The nanobody covers a patch of a DUF4440 domain-containing protein from Achromobacter, where two helical stretches lie beside a turn between strands. Much of this surface is alanine, leucine and threonine, with a few charged side chains among them.

Target sequence: MDTPPPQALALLRELRSAFIQGDWTALRATFAHAQFSIKGSATTVESFQRFLHARRFVLTDLVLERVLDLRARDDALVLNGRYALIGQRGTQASRDGIICDATLSLARSGALWLVTSLHAVCPPERALWHNRPNAEAPIDFADASACDGLALASHGIVAGCPWR

Starting nanobody: QVQLVESGGGLVQAGDSLRLACAASGITFGIPTLGWFRQAPGKEREYIARIIMSEGTTYYADSVKGRYTISRDNAKNTAYLQMNSLKPEDTANYYCAAGTVLASRFRAESIAYWGQGTQVTVSS

This is the structural model for those sequences.
Amino acid sequence: MDTPPPQALALLRELRSAFIQGDWTALRATFAHAQFSIKGSATTVESFQRFLHARRFVLTDLVLERVLDLRARDDALVLNGRYALIGQRGTQASRDGIICDATLSLARSGALWLVTSLHAVCPPERALWHNRPNAEAPIDFADASACDGLALASHGIVAGCPWR
Amino acid sequence: QVQLVESGGGLVQAGDSLRLACAASGITFGIPTLGWFRQAPGKEREYIARIIMSEGTTYYADSVKGRYTISRDNAKNTAYLQMNSLKPEDTANYYCAAGTVLASRFRAESIAYWGQGTQVTVSS
Repeated sequence: MDTPPPQALALLRELRSAFIQGDWTALRATFAHAQFSIKGSATTVESFQRFLHARRFVLTDLVLERVLDLRARDDALVLNGRYALIGQRGTQASRDGIICDATLSLARSGALWLVTSLHAVCPPERALWHNRPNAEAPIDFADASACDGLALASHGIVAGCPWR
Repeated sequence: QVQLVESGGGLVQAGDSLRLACAASGITFGIPTLGWFRQAPGKEREYIARIIMSEGTTYYADSVKGRYTISRDNAKNTAYLQMNSLKPEDTANYYCAAGTVLASRFRAESIAYWGQGTQVTVSS
């Protein structure tokens, strides 16, 4: 009952890949029939793209730092995760970012897994260039039991359960 | 229940064109992606092309350069594969497939629904 279905984990992995590759066409189609919000910033994928563009922010990585809650069934998955949204501004080589808590919901329709919602909160005080979260460093990955499920979903994030 | 029905296969001569159709039925959310694979005798299934049904955006395998065109008719939930300048090496069983928009390279193991296939035979 609590083991995430393989196709749901694959959808999570592909969703992350689409964000870090900037595949806005695929993202727009993915959320065409799903709820999307980033509190205070965006209510659509298109407005999120414009929000990043207005700040000259190019997203380069999306790191799941902690699983806050994971509920999985054979026909549904709800992930509440703490993510670092990492990117570059302008031509600078430095990495900027923000910590967001996001709830992502997936559902199975027949044999297809679909995104049904994404809701995120990215408080400004969690901006990485001003306030690295010492409370999350060092994160004890040996104690993160959800890493086994997320190692499958976030294939490059965990190596013996490293989250990157 | 989603069903994919292919049509348009047959025997043609080298240099001819063929248009395959894949009609999808039983869809409640709109199918995210329809695409095509082929399987030649003695070979594994090969990804050819896919189309995002809501956006009309097309993707092609590197091996299919400019001879094949995928298109859709969203009102009929149908995808088409136009194959031009056919060669004997295009002889294969052609399968329609349905999967998510995000499926990486539309790989066979991530396909949710398959059609029964339609045979295309190209004689010299």

Numbering runs sequentially along each chain, without an antibody scheme. At the start, the binder's CDR2 loop rests on target T25 and A26, CDR1 meets target L112, and CDR3 spans the helices and the turn at target A111. Each round mutates the working design, the best one so far. Every structure here is computed, and every gain, loss or tie is an estimate rather than a measurement.

## Round 1: position 99

What does G99->W do in CDR3? It ranks far lower and is dropped. The glycine only grazes target L112, and with tryptophan the nanobody cannot be placed reliably. There may be no room for so large a ring.

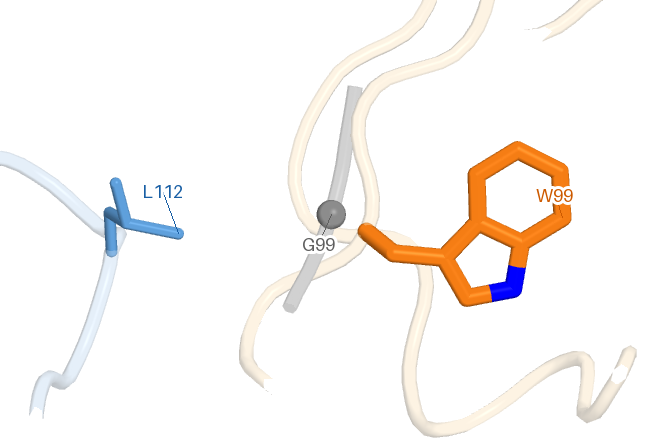
G99->W beside target L112, with the old residue in gray, the new one in orange and the target in blue. Each close-up shows one of several predicted models, with close polar atoms joined by dashes; some don't hold up in repeat predictions, and the text doesn't count them.

## Round 2: positions 29, 54 and 100

How does F29->Y/S54->W/T100->E, one mutation per CDR, fare? The predicted loss is large. The original residues lightly touch the target at S109, A29 and the L112–W113 pair, respectively. The variant has no dependable modelled complex, so the effects of bulk and charge cannot be separated.

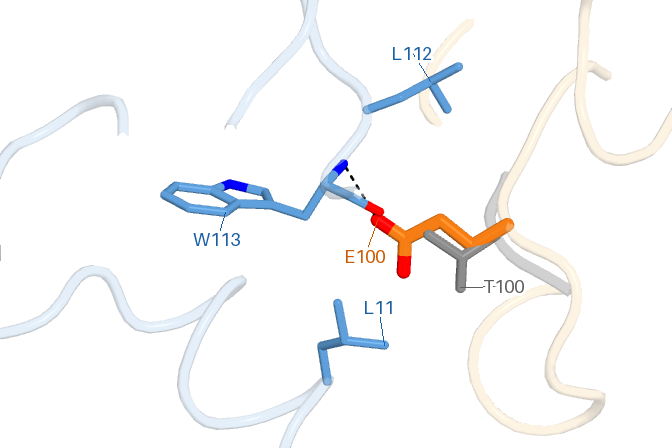
T100->E with target L11, L112 and W113.

## Round 3: position 112

What comes of A112->L in CDR3? The design ranks far lower. The binder's alanine sits against target A111 and L112, while leucine leaves the binding arrangement uncertain. A methyl group plausibly fits this turn where a longer, branched side chain does not.

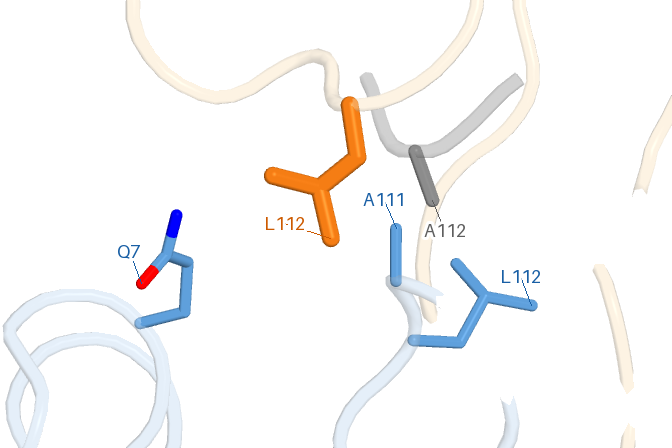
Binder A112->L with target Q7, A111 and L112.

## Round 4: positions 102, 103 and 112

And L102->R/A103->H/A112->V, all in CDR3? This is a large predicted loss. Binder L102 lies across target L11, E14, L15, A26 and T30, A103 skims target E14, and A112 meets the turn. No convincing placement emerges for the variant. Arginine may be a poor match for that largely nonpolar patch, though valine could also crowd the turn.

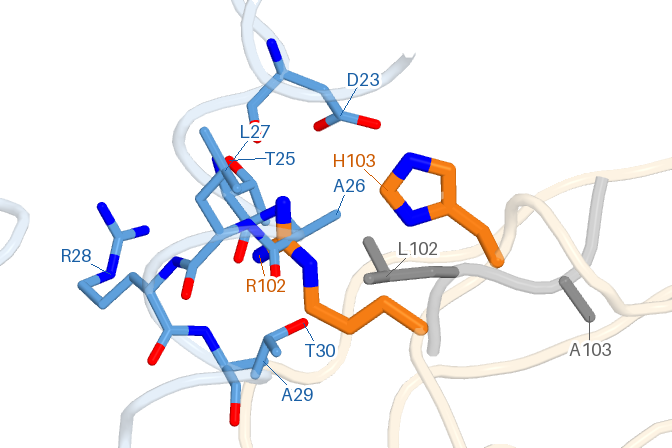
L102->R/A103->H laid onto the earlier design's pose, near target D23 and T25 through T30.

## Round 5: positions 52, 58 and 105

Where does I52->L/T58->A/R105->S land? It ranks higher and becomes the working design. In CDR2, residue 52 trades target A26 for T25 and A29, small side chains suited to nonpolar packing. Positions 58 and 105 have no lasting target contact before or after.

Elsewhere, binder P32 gains target L114, E55 gains target A29, and S104 forms a hydrogen bond to target E14, while L102 loses target T30. The interface seems to resettle, and no single mutation can take the credit.

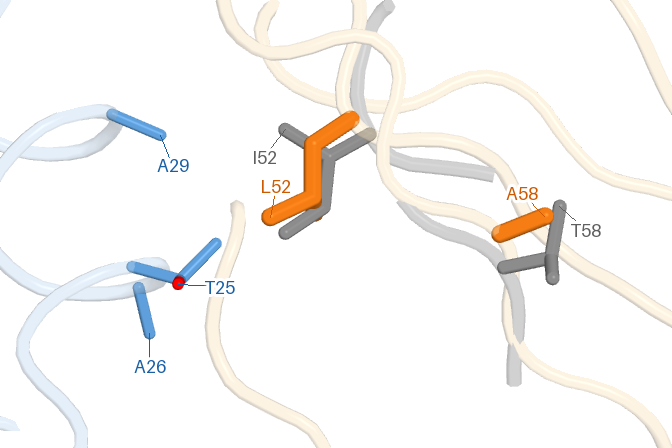
I52->L/T58->A with target T25, A26 and A29.

## Round 6: position 30

What is the effect of G30->P in CDR1? It brings a large predicted gain and is carried forward. Glycine hardly reaches target H33, whereas proline rests against it. The ring adds packing surface and probably stiffens the loop. The gain comes even though binder L102 loses its contact with target L15.

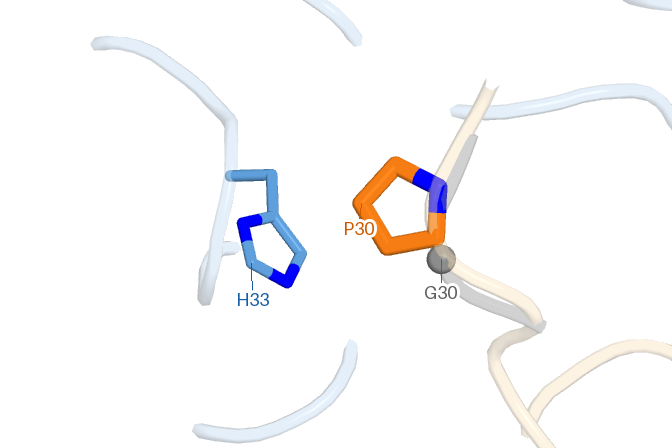
G30->P beside target H33.

## Round 7: positions 52 and 105

How does L52->A/S105->K compare? It ranks far lower and is set aside. Alanine only brushes target A29, which leucine packed against, and lysine loses serine's faint touch on target E14. Binder F29 and V101 also lose target L114 and A26, respectively. New contacts from binder L102 to target T30 and S104 to target E14 do not compensate. Thinner packing at 52 is a likely contributor.

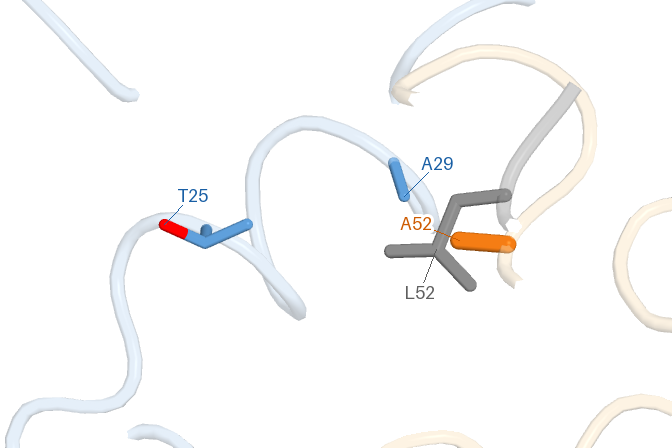
L52->A with target T25 and A29.

## Round 8: position 55

What happens with E55->G in CDR2? The result is a predicted loss. Glutamate lies against target R28 and A29 and forms a salt bridge with the arginine, while glycine keeps no stable contact. Both the charge pairing and the packing may matter, and E55 stays.

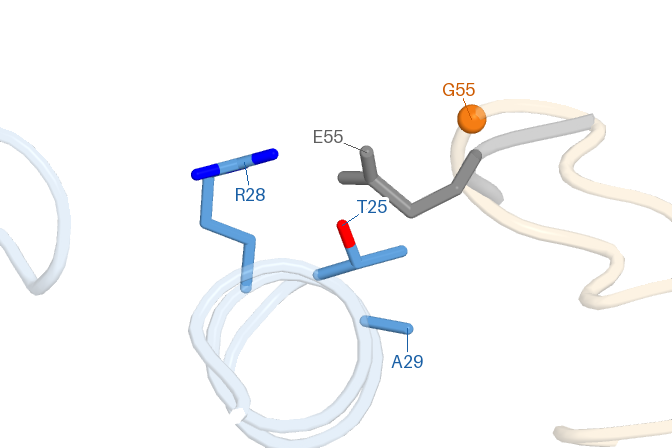
E55->G with target T25, R28 and A29.

## Round 9: positions 100, 101 and 105

What about T100->V/V101->N/S105->T in CDR3? The trio ranks far lower. Residue 100 goes from grazing target L112 and W113 to packing on L11. Residue 101 keeps target A29 but loses A26, and 105 loses its light touch on target E14. A polar amide may suit the alanine-rich helix poorly, but that mutation is not tested alone.

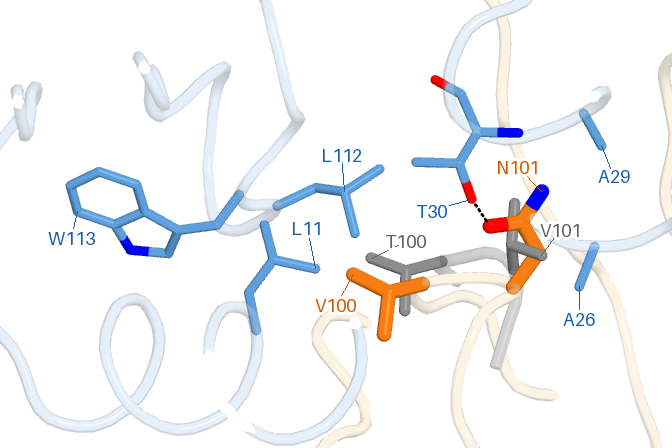
T100->V/V101->N with target L11, A26, A29, T30, L112 and W113.

## Round 10: position 100

Does T100->S shift the ranking? It is essentially unchanged, and the working design keeps threonine. Serine still skims target L112 but no longer W113, suggesting that threonine's extra methyl group contributes little.

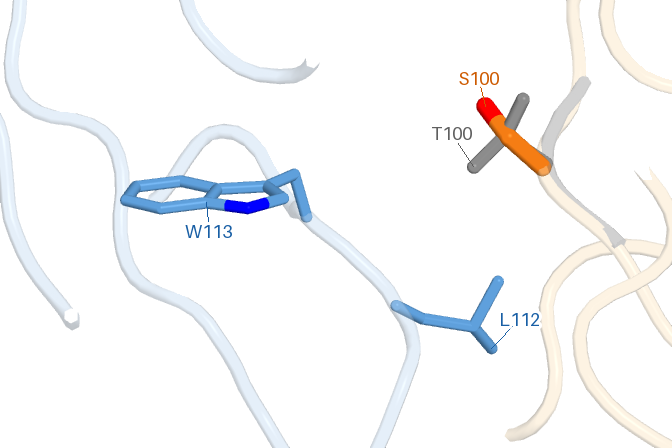
T100->S with target L112 and W113.

## Round 11: positions 101 and 103

What follows from V101->A/A103->P in CDR3? The pair gives a predicted gain and joins the working design. Residue 101 keeps target A29 and gives up A26. Residue 103, previously without a steady contact, now lightly meets target D23 and A26, and binder S104 adds packing against target E14. Proline may favorably shape the loop, although the two mutations cannot be disentangled.

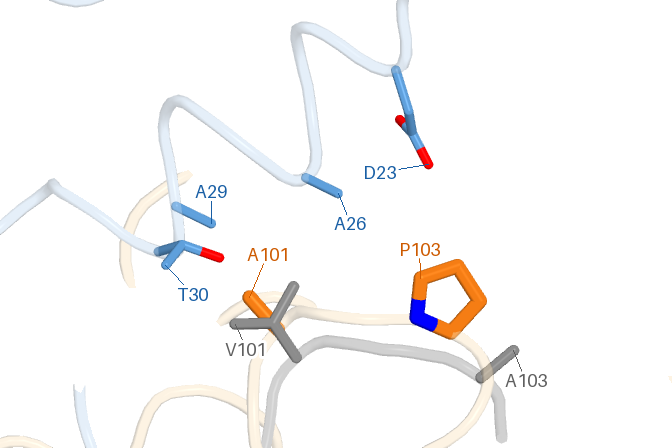
V101->A/A103->P with target D23, A26, A29 and T30.

## Round 12: positions 29 and 103

How does F29->L/P103->D turn out? It ranks lower and is not kept. Leucine retains target S109 and L114 but loses L112. Aspartate puts a negative charge near target E14, and binder S104 loses both its hydrogen bond and its packing there. Repulsion is a plausible cause, despite a new hydrogen bond from binder T28 to target S109 and packing of L102 on target A26.

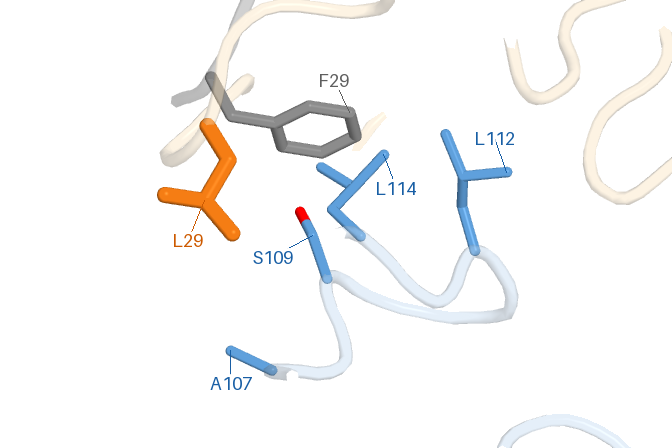
F29->L with target A107, S109, L112 and L114.

## Round 13: positions 54, 100 and 104

Where does S54->G/T100->F/S104->I place the design? It ranks far lower. Binder S54 and T100 make only glancing contacts, but S104 hydrogen-bonds to target E14, which an isoleucine side chain cannot do. Phenylalanine might also crowd position 100. With no trustworthy model of this complex, both ideas remain inferences.

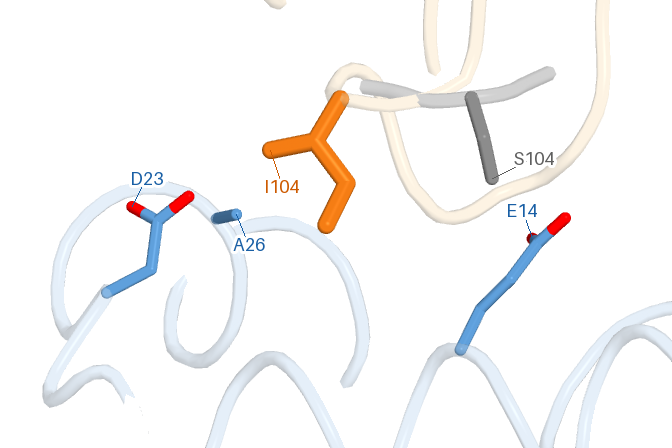
S104->I laid onto the earlier design's pose, with target E14, D23 and A26.

## Round 14: positions 29 and 57

What do two glutamines, F29->Q/T57->Q, bring? The ranking holds about level, so neither is adopted. Residue 29 keeps target S109 and L114 but loses L112. Residue 57 stays on target T25, joined by binder E55. Since the same L112 contact disappears in round 12, this points tentatively to the aspartate as that round's problem.

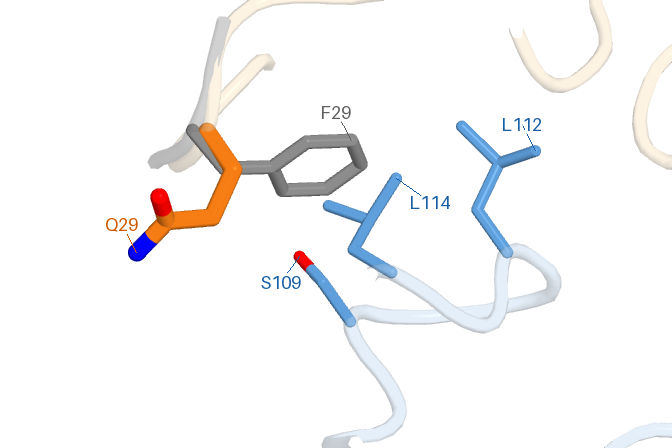
F29->Q with target S109, L112 and L114.

## Round 15: positions 28 and 57

And T28->Y/T57->H? It is roughly a tie, and the working design stands. Binder residue 28 exchanges a faint touch on target S109 for a hydrogen bond to the backbone of target G110. Histidine rests on target T25 as threonine did. An added hydrogen bond does not guarantee a predicted gain.

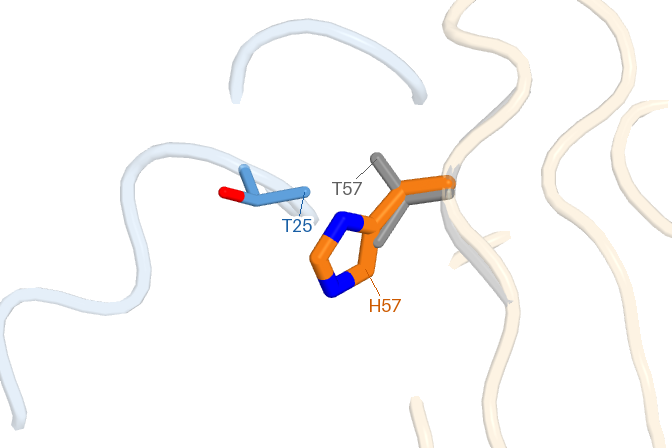
T57->H beside target T25.

## Round 16: positions 54 and 113

What does S54->A/Y113->H deliver? A predicted loss, so both mutations are dropped. Residue 54 remains marginal, brushing target A32 and H33 instead of A29 and A32. Histidine preserves tyrosine's hydrogen bond to the target A111 backbone, but packs on G110 and A111 instead of A111 and L112. Binder F29 and A112 lose target L112 too, and uncovering that leucine may explain the result.

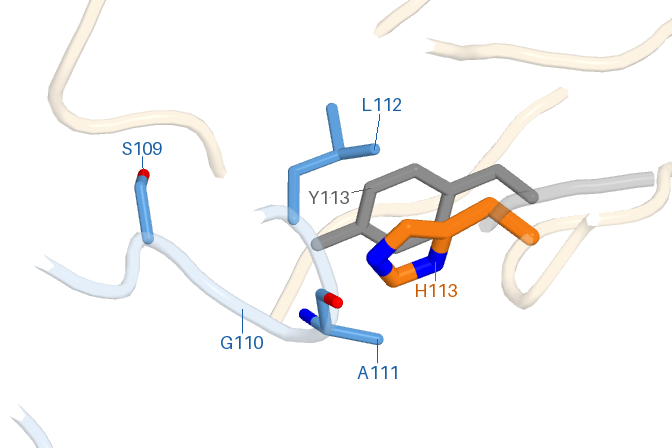
Binder Y113->H with target S109, G110, A111 and L112.

## What the target wants

The best design carries G30->P/I52->L/T58->A/V101->A/A103->P/R105->S. It ranks far higher than the start, and its interface is predicted with confidence.

Final sequence: QVQLVESGGGLVQAGDSLRLACAASGITFPIPTLGWFRQAPGKEREYIARILMSEGTAYYADSVKGRYTISRDNAKNTAYLQMNSLKPEDTANYYCAAGTALPSSFRAESIAYWGQGTQVTVSS

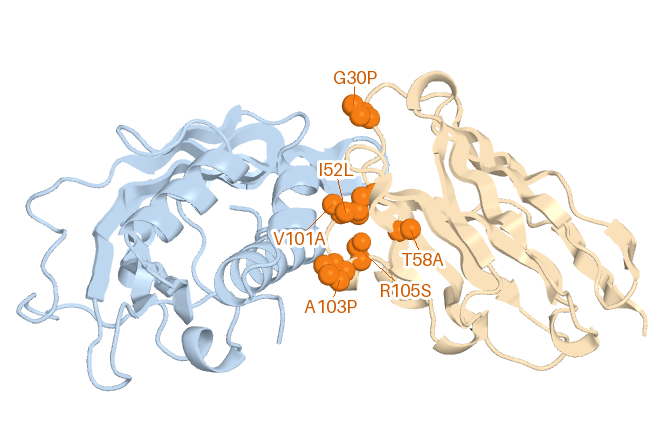
The final complex, with the target in pale blue, the binder in pale orange and side chains that differ from the start as orange spheres.

The predictions favor compact nonpolar packing supported by a few polar contacts. Proline at binder position 30, against target H33, is the only gain traced to a single mutation. Along the helix bearing target T25 and A29, the favored binder residues are leucine at 52, a small alanine at 101 together with proline at 103, and glutamate at 55 to pair with target R28. On the other helix, binder L102 covers target E14 and L15, while S104 offers E14 a hydroxyl. At the turn, a small residue at binder 112 and tyrosine at 113 cover target A111 and L112.

Binder positions 28, 29 and 57 appear to allow some variety, and 100 accepts serine. The predictions argue against bulk at 99 or 112 and against removing the side chain at 55. Less directly, because the mutations come in groups, they discourage shrinking 52, charging 102, placing an acid near target E14 and exposing target L112.